Tuning a nanobody against a halobacterial output domain protein

An arginine on a loop is the most distinctive residue of this site, a positive charge among mostly hydrophobic and acidic side chains. It belongs to the target, a halobacterial output domain-containing protein from the Rhizobium/Agrobacterium group. Every structure and outcome here comes from a computer prediction rather than a laboratory measurement.

Target sequence: MINPREQVISCFNERGSVVTIIKAMRKPDPDAVDEAPLTVIYYTVDGYLVELLPDGNFEIVLTREKLTRAK

Starting nanobody: QVQLQQSGGGLVQAGGSLRLSCAASGRTSSILMSGWFRQAPGKEREFVGGINFLVNIITYADSVRGRFTISRDDAKATVYLQMNSLKPEDTAVYYCATIAYVLEGGKYVYKKIWGQGTQVTVSS

Predicted complex (target, then binder):
């Protein structure tokens, strides 16, 4: 179930196919102290973790495949 | 810190099965995702399958879907790759990889950790 505060971002992979990214707020480490802030985590609807790059595009963390933000 | 130890692998005849293991140690609660890759001689490393622990999604490459199964044992911090109906083209060095989200210099960053690799050889 997608949290109503989660945002959807459209990208293209290196083959030109559309990849949908979910921007979510999550606690990154359940063992972190209780005051640890929520942080922004990105992942594809297929479940791949992605990282926002300085140029505004994304990269799949596990495979290093580049994802280009649509328009 | 997270470290990975792979086990399993070996020689098997076509149609056979093997199970690979990827055991994590250290700060395993920081692990967000684990995946399996393979690299055959003369070929590029390719993704086999992975599990995203945040959303409980398992994904497979098309070449192994229906034959390979990823599972986990959270108590042992271990991820398994069950390989059934093996073919000679599955021959490769198999690597597990894990994405941990760790605090470094006041900020959380993704850190990818690789296992040491294990050889799988499928003879006809």
């Amino acid at each position: 179930m997608i949290n109503p505060r989660e945002q959807v971002i459209s990208c293209f992979n290196e083959r030109g196919s559309v990849v949908t990214i979910i921007k979510a707020m999550r606690k990154p480490d359940p063992d972190a102290v209780d005051e640890a802030p929520l942080t922004v985590i990105y992942y594809t609807v297929d479940g791949y973790l992605v990282e926002l790059l300085p140029d505004g595009n994304f990269e799949i963390v596990l495979t290093r495949e580049k994802l280009t933000r649509a328009k | 810190q997270v470290q990975l130890q792979q086990s399993g692998g070996g020689l098997v005849q076509a149609g056979g099965s093997l199970r690979l293991s990827c055991a994590a140690s250290g700060r395993t609660s920081s692990i967000l995702m684990s995946g399996w890759f393979r690299q055959a001689p003369g070929k590029e490393r390719e993704f086999v399958g992975g599990i995203n622990f945040l959303v409980n999604i398992i994904t497979y490459a098309d070449s192994v879907r229906g034959r390979f199964t990823i599972s986990r044992d959270d108590a042992k911090a271990t991820v398994y790759l069950q390989m059934n109906s093996l073919k000679p083209e599955d021959t490769a060095v198999y690597y597990c990889a894990t994405i941990a989200y760790v605090l470094e210099g006041g900020k959380y960053v993704y850190k990818k950790i690789w296992g040491q690799g294990t050889q799988v050889t499928v003879s006809s």

Residues are numbered sequentially along each chain, not by an antibody scheme. The binder's three recognition loops are CDR1, CDR2 and CDR3. At the outset, the model cannot place it reliably on the target.

The first design combines L32A in CDR1 with I99V, Y101D and Y108D in CDR3, and predicted binding is essentially unchanged. Two hydrophobic side chains shrink and two tyrosines become acids, but neither version has a dependable placement, so there are no contacts to compare. The starting sequence stays.

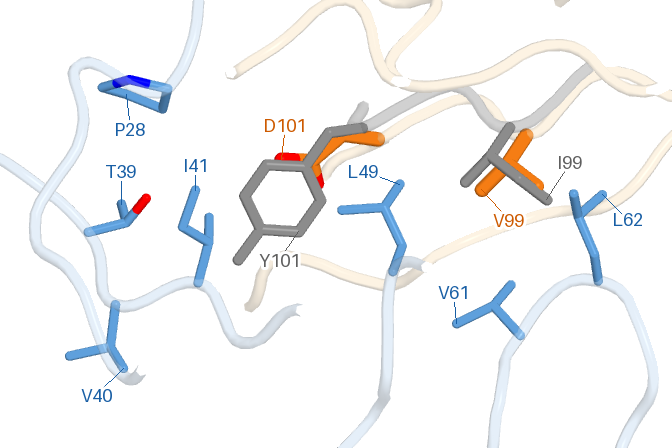
I99V and Y101D near target Ile41, Leu49 and Val61, with old side chains gray, new ones orange and target residues blue. Throughout, dashed lines are the polar contacts of just the one model drawn; some don't hold up in repeat predictions, and the text doesn't count them.

M33I in CDR1 with V55F in CDR2 is expected to hurt. Both positions remain hydrophobic, one becoming branched and the other aromatic. The binder's position is still uncertain, leaving the decline unexplained, and neither mutation is kept.

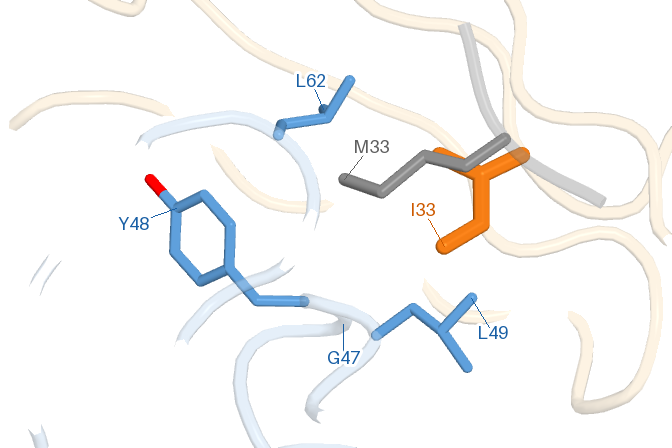
M33I beside target Tyr48, Leu49 and Leu62.

With L32D and Y101N, predicted affinity rises. The binder now settles into a defined position, where its Asp32 forms a salt bridge with target Arg26, a pairing of opposite charges that leucine cannot offer. Binder Asn101 only grazes the same arginine. The bridge is a plausible cause, though removing the bulky tyrosine may also matter. This becomes the best design so far.

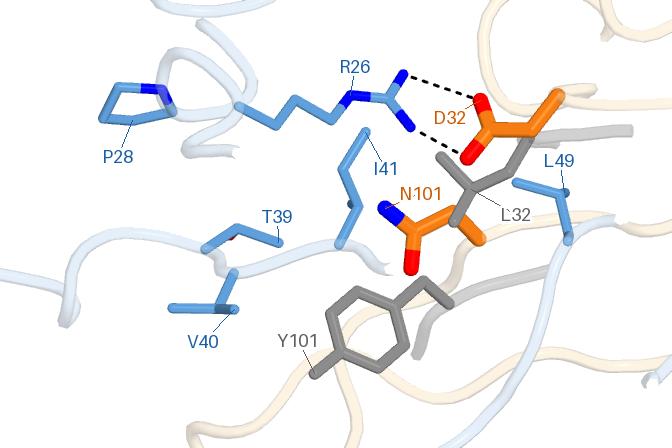
L32D and Y101N with target Arg26, Pro28, Ile41 and Leu49.

The next design carries M33F, L54E, T59Y and K112I, and predicted binding is greatly reduced. Beforehand, binder Met33 rests against target Tyr48, Leu49 and Leu62, and binder Leu54 against target Ile41. The binder's Thr59 and Lys112 hydrogen-bond to the target backbone at Asp46 and Leu62, respectively. Afterward, no reliable complex remains. Crowding by the new rings, a charge beside a hydrophobic residue or lost hydrogen bonds could each contribute, and all four mutations are dropped.

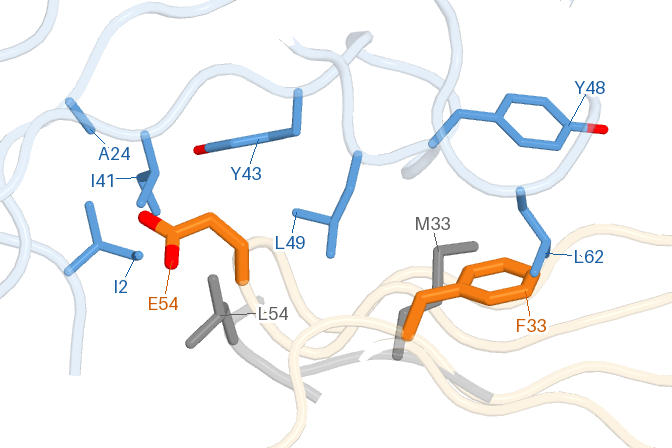
L54E and M33F laid onto the earlier design's pose, near target Ile41, Tyr48, Leu49 and Leu62.

V55L and T59S together make the nanobody less likely to bind, by the model. Binder Val55 had lain against target Tyr43, and binder Thr59 against target Tyr48, but the placement now becomes uncertain. Serine keeps threonine's hydroxyl and loses its methyl group, while leucine is a carbon larger than valine, so close fit may matter at either spot. The pair is set aside.

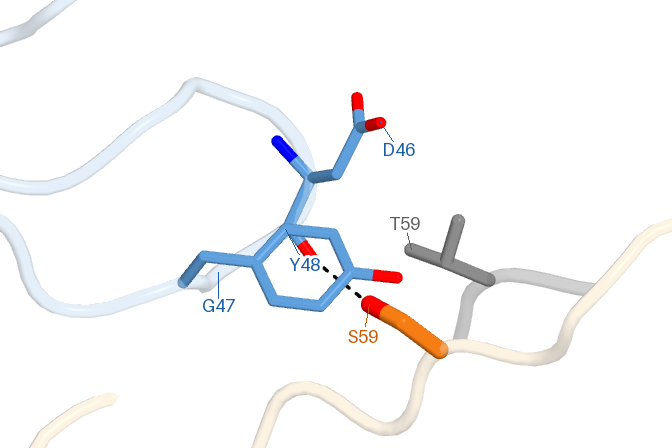
T59S next to target Asp46, Gly47 and Tyr48.

Combining D32N with I99V improves predicted binding. Binder residue 32 trades its salt bridge with target Arg26 for a hydrogen bond to the backbone of target Pro28. Binder Val99 covers the same target residues as the isoleucine did: Leu49, Val61 and Leu62. Elsewhere, binder Ser29 gains contacts with target Asp29 and Asp31, and binder Asn101 with target Pro28, while binder Phe47 leaves target Leu62. The salt bridge thus seems replaceable when other contacts form. Both mutations are carried forward.

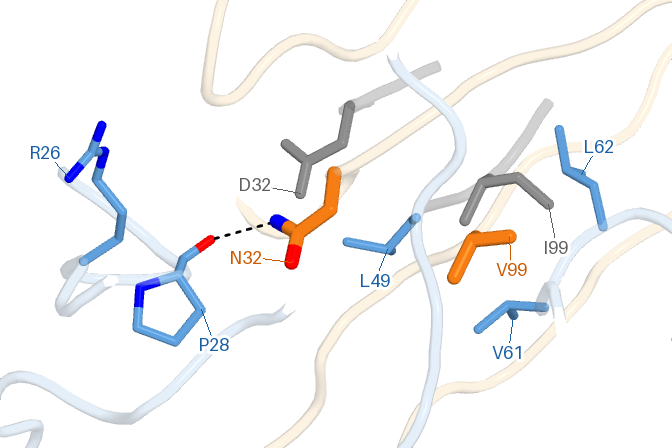
D32N and I99V with target Arg26, Pro28, Leu49, Val61 and Leu62.

N32D, S34T, L103K and K112V come next, and the set is expected to help. Binder Asp32 regains its bridge to target Arg26, while neither Thr34 nor Lys103 holds a steady contact. Binder Lys112 had bonded to the backbone of target Leu62 but sat near the like charge of target Arg64. Valine instead lies against target Val61 and may relieve that repulsion. Binder Tyr108 also meets target Pro37, although binder Arg27 and Ser29 let go of target Asp29. No one mutation can take the credit, and all four enter the best design so far.

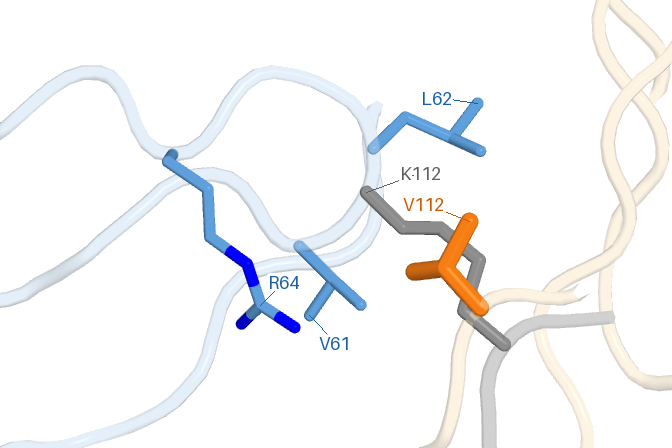
K112V beside target Val61, Leu62 and Arg64.

With N52G in CDR2 and Y110Q in CDR3, predicted affinity falls steeply. Binder Asn52 had hydrogen-bonded to the backbone of target Gly47, and binder Tyr110 had spread across target Leu38, Leu49, Glu51 and Val61. Glycine has no side chain and glutamine no broad ring, so either loss could explain why the model can no longer seat the binder. Neither is retained.

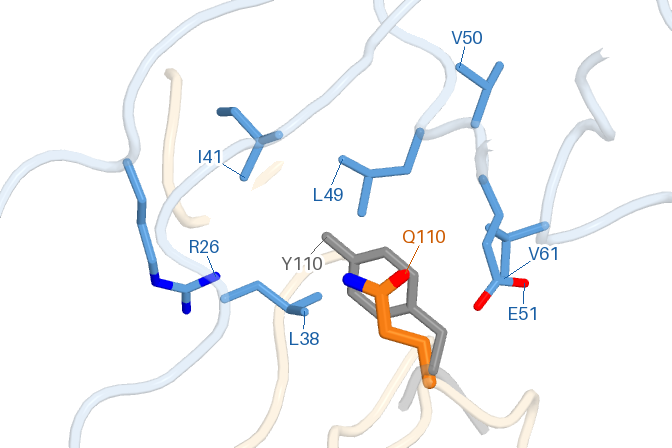
Y110Q laid onto the earlier design's pose, among target Leu38, Leu49, Glu51 and Val61.

V55G with Y110F leaves the nanobody far less likely to bind, by the model. Again there is no trustworthy placement. Glycine removes the side chain that met target Tyr43, while phenylalanine keeps the ring of binder Tyr110 without its hydroxyl. This design cannot separate a need for that hydroxyl from a need for the valine, and it is discarded.

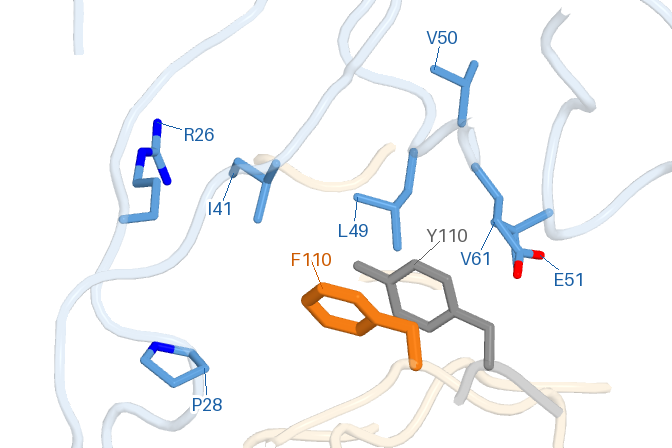
Y110F near target Arg26, Leu49, Glu51 and Val61.

Two CDR3 mutations, K103R and Y108K, reduce predicted binding. Binder residue 108 gives up its packing against target Pro37 and merely brushes target Thr39 and Ile41, while binder Arg103 makes only a faint contact with target Pro28. The bridge from binder Asp32 to target Arg26 also disappears, suggesting that changes in one loop can disturb another. The best design so far stands.

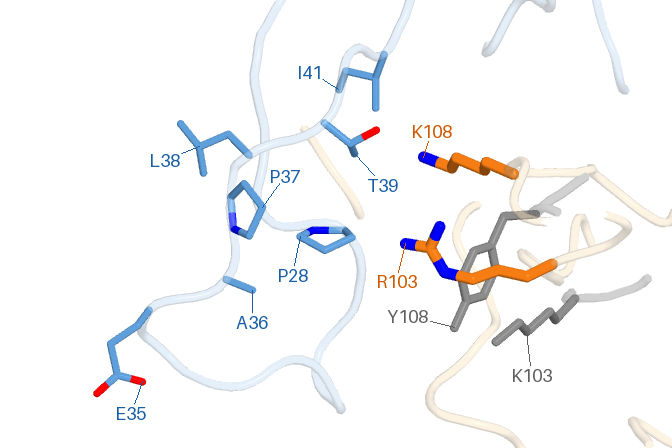
Y108K and K103R with target Pro28, Pro37, Thr39 and Ile41.

F53L and Y108G together raise predicted affinity. Binder residue 53 has no lasting target contact in either form, and Gly108 only skims target Pro37 and Leu38. The gains lie elsewhere: binder Ser29 makes a backbone hydrogen bond with target Arg26, and binder Asn52 and Ile57 settle against target Gly47 and Asp46. Binder Phe37 and Val112 lose their contacts with target Thr63 and Val61. Perhaps the smaller residues let the loops sit differently. This is now the best design so far.

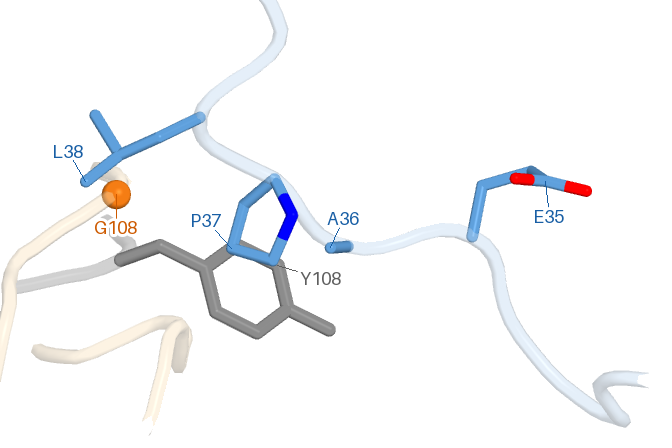
Y108G beside target Glu35, Ala36, Pro37 and Leu38.

D32S with Y110Q is expected to hurt badly. Binder Ser32 lacks the charge to bridge to target Arg26, and Gln110 makes only glancing contacts where tyrosine had packed broadly. Binder Asn101 also loses its hold on target Ala36 and Leu38. Both designs containing Y110Q fare poorly, which points toward the tyrosine, although each has a second mutation. These changes are not kept.

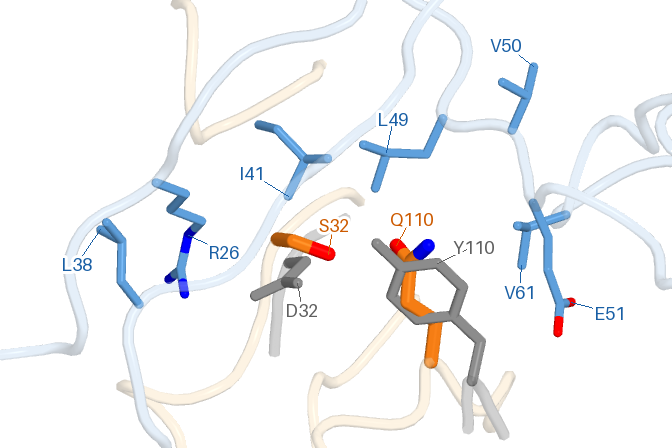
Y110Q and D32S with target Arg26, Leu38, Leu49 and Val61.

For T34M, I57L, N101I and G108R, predicted binding is sharply reduced. Binder Leu57 keeps the contacts with target Asp46 and Gly47, Met34 has no steady partner, and Arg108 only brushes the target loop around Pro37. Binder Ile101 moves onto target Arg26, abandoning the asparagine's hydrogen bond to the backbone of target Leu38, and binder Lys103 comes off target Pro37. A loosened grip on that loop is a reasonable guess at the cause. The set is rejected.

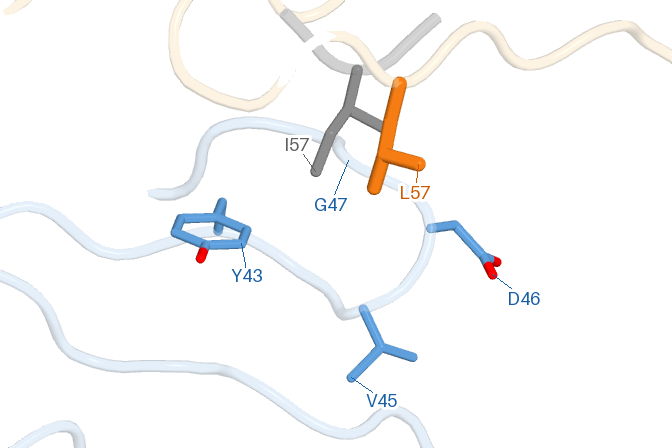
I57L near target Tyr43, Val45, Asp46 and Gly47.

N56D and V109I make no appreciable difference to predicted affinity. Binder residue 56 has no consistent target contact before or after, and residue 109 just reaches target Leu38 in both forms. Such peripheral positions probably have room for variation. The best design so far stays as it is.

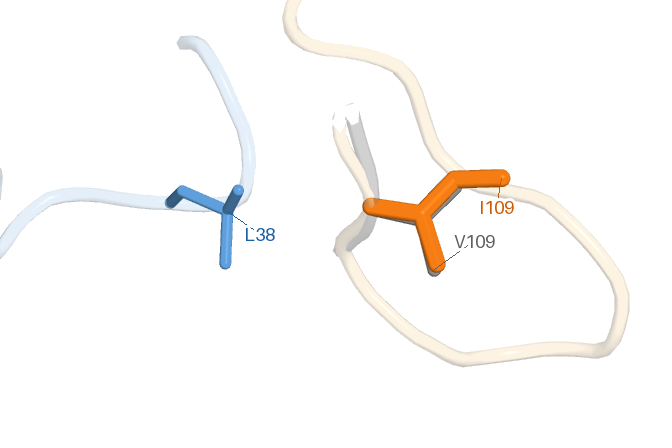
V109I beside target Leu38.

With D32Q and L54M, the model finds binding much less likely. Neutral Gln32 on the binder loses the bridge to target Arg26. Binder Leu54 had nestled among target Ile2, Arg26 and Ile41, whereas methionine meets only the arginine, perhaps because it lacks leucine's branched shape. The salt bridge from binder Arg27 to target Asp34 goes too, as does binder Ser29's bond to target Arg26. Both mutations are dropped.

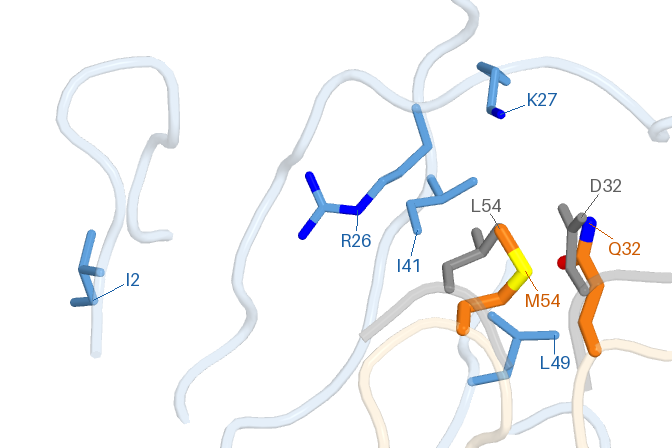
L54M and D32Q with target Ile2, Arg26, Ile41 and Leu49.

D32F paired with N52D brings a large fall in predicted affinity. The binder had used these positions to hold target Arg26 and the Gly47 backbone, and it now lacks a dependable placement. Phenylalanine cannot form a salt bridge, and aspartate's side chain cannot donate a hydrogen bond as asparagine's can. Either could be responsible, and neither goes forward.

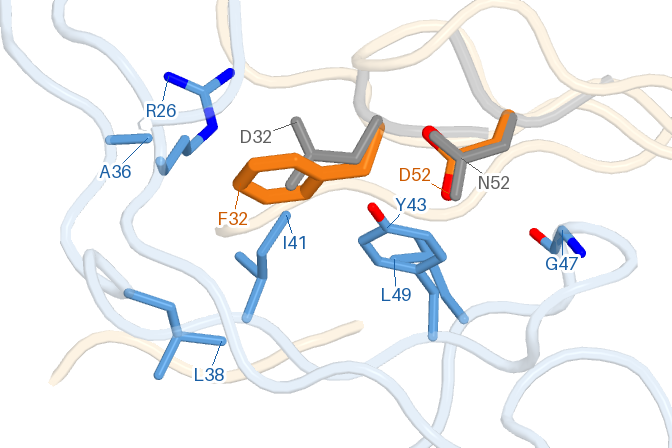
N52D and D32F laid onto the earlier design's pose, near target Arg26, Gly47 and Leu49.

K103R with V109A leaves predicted binding about level. Binder Arg103 keeps the lysine's contact with target Pro37 and adds a salt bridge to target Glu35, while Ala109 grazes target Leu38 as valine did. The extra bridge brings no net gain here, possibly because water competes for charges at the edge of an interface. The pair is not adopted.

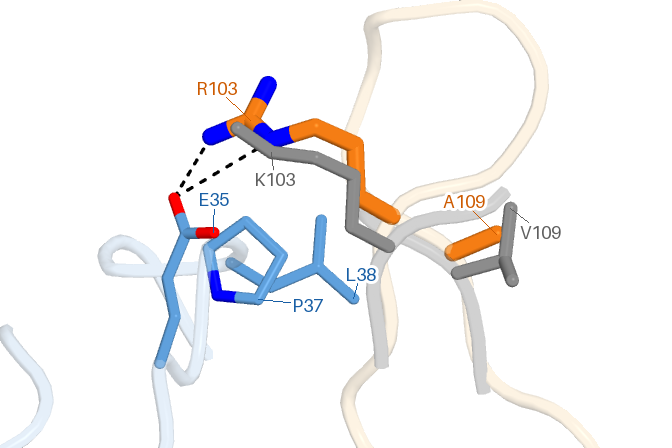
K103R and V109A with target Glu35, Pro37 and Leu38.

The best design overall is the one that introduces F53L and Y108G, and it also carries L32D, S34T, I99V, Y101N, L103K and K112V. Its predicted binding is far better than that of the starting nanobody, and its interface is modelled with confidence.

Final sequence: QVQLQQSGGGLVQAGGSLRLSCAASGRTSSIDMTGWFRQAPGKEREFVGGINLLVNIITYADSVRGRFTISRDDAKATVYLQMNSLKPEDTAVYYCATVANVKEGGKGVYKVIWGQGTQVTVSS

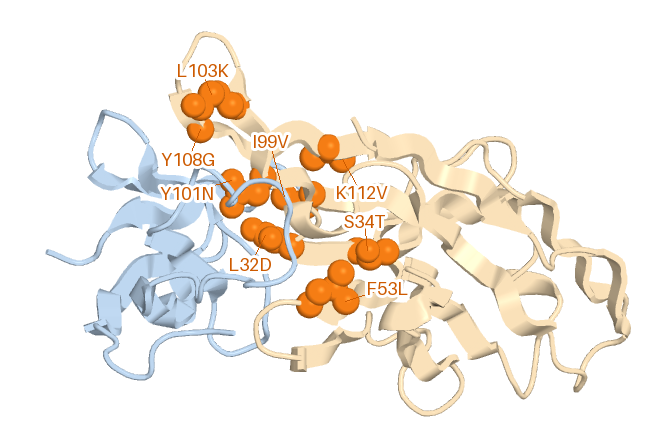
The whole final complex, with the target pale blue, the binder pale orange and side chains that differ from the start as orange spheres.

Against this target, the predictions favor a hydrophobic center with well-placed polar contacts around it. Binder Met33, Val99 and Tyr110 cover the target patch around Leu49, Val61 and Leu62, with framework Phe37 and Phe47 alongside. Binder Leu54 and Val55 supply branched hydrophobic side chains for target Ile2, Ile41 and Tyr43, while binder Ile57 and Thr59 lie along target Asp46 to Tyr48.

Among the polar contacts, the predictions favor aspartate at binder position 32, facing target Arg26, although asparagine also serves in one improved design. Binder Arg27 pairs with target Asp34, and asparagines at binder positions 52 and 101 bond to the target backbone. Valine at binder position 112 avoids a positive charge near target Arg64, and glycine is well accepted at 108.

Designs fare poorly in the model when they replace binder Tyr110 or Asn52, alter Met33, Leu54, Val55 or Thr59, put serine, glutamine or phenylalanine at 32, or place isoleucine at 101 or a positive charge at 108. Because each of these mutations arrives with others, they are changes to be wary of, with their individual effects still unresolved.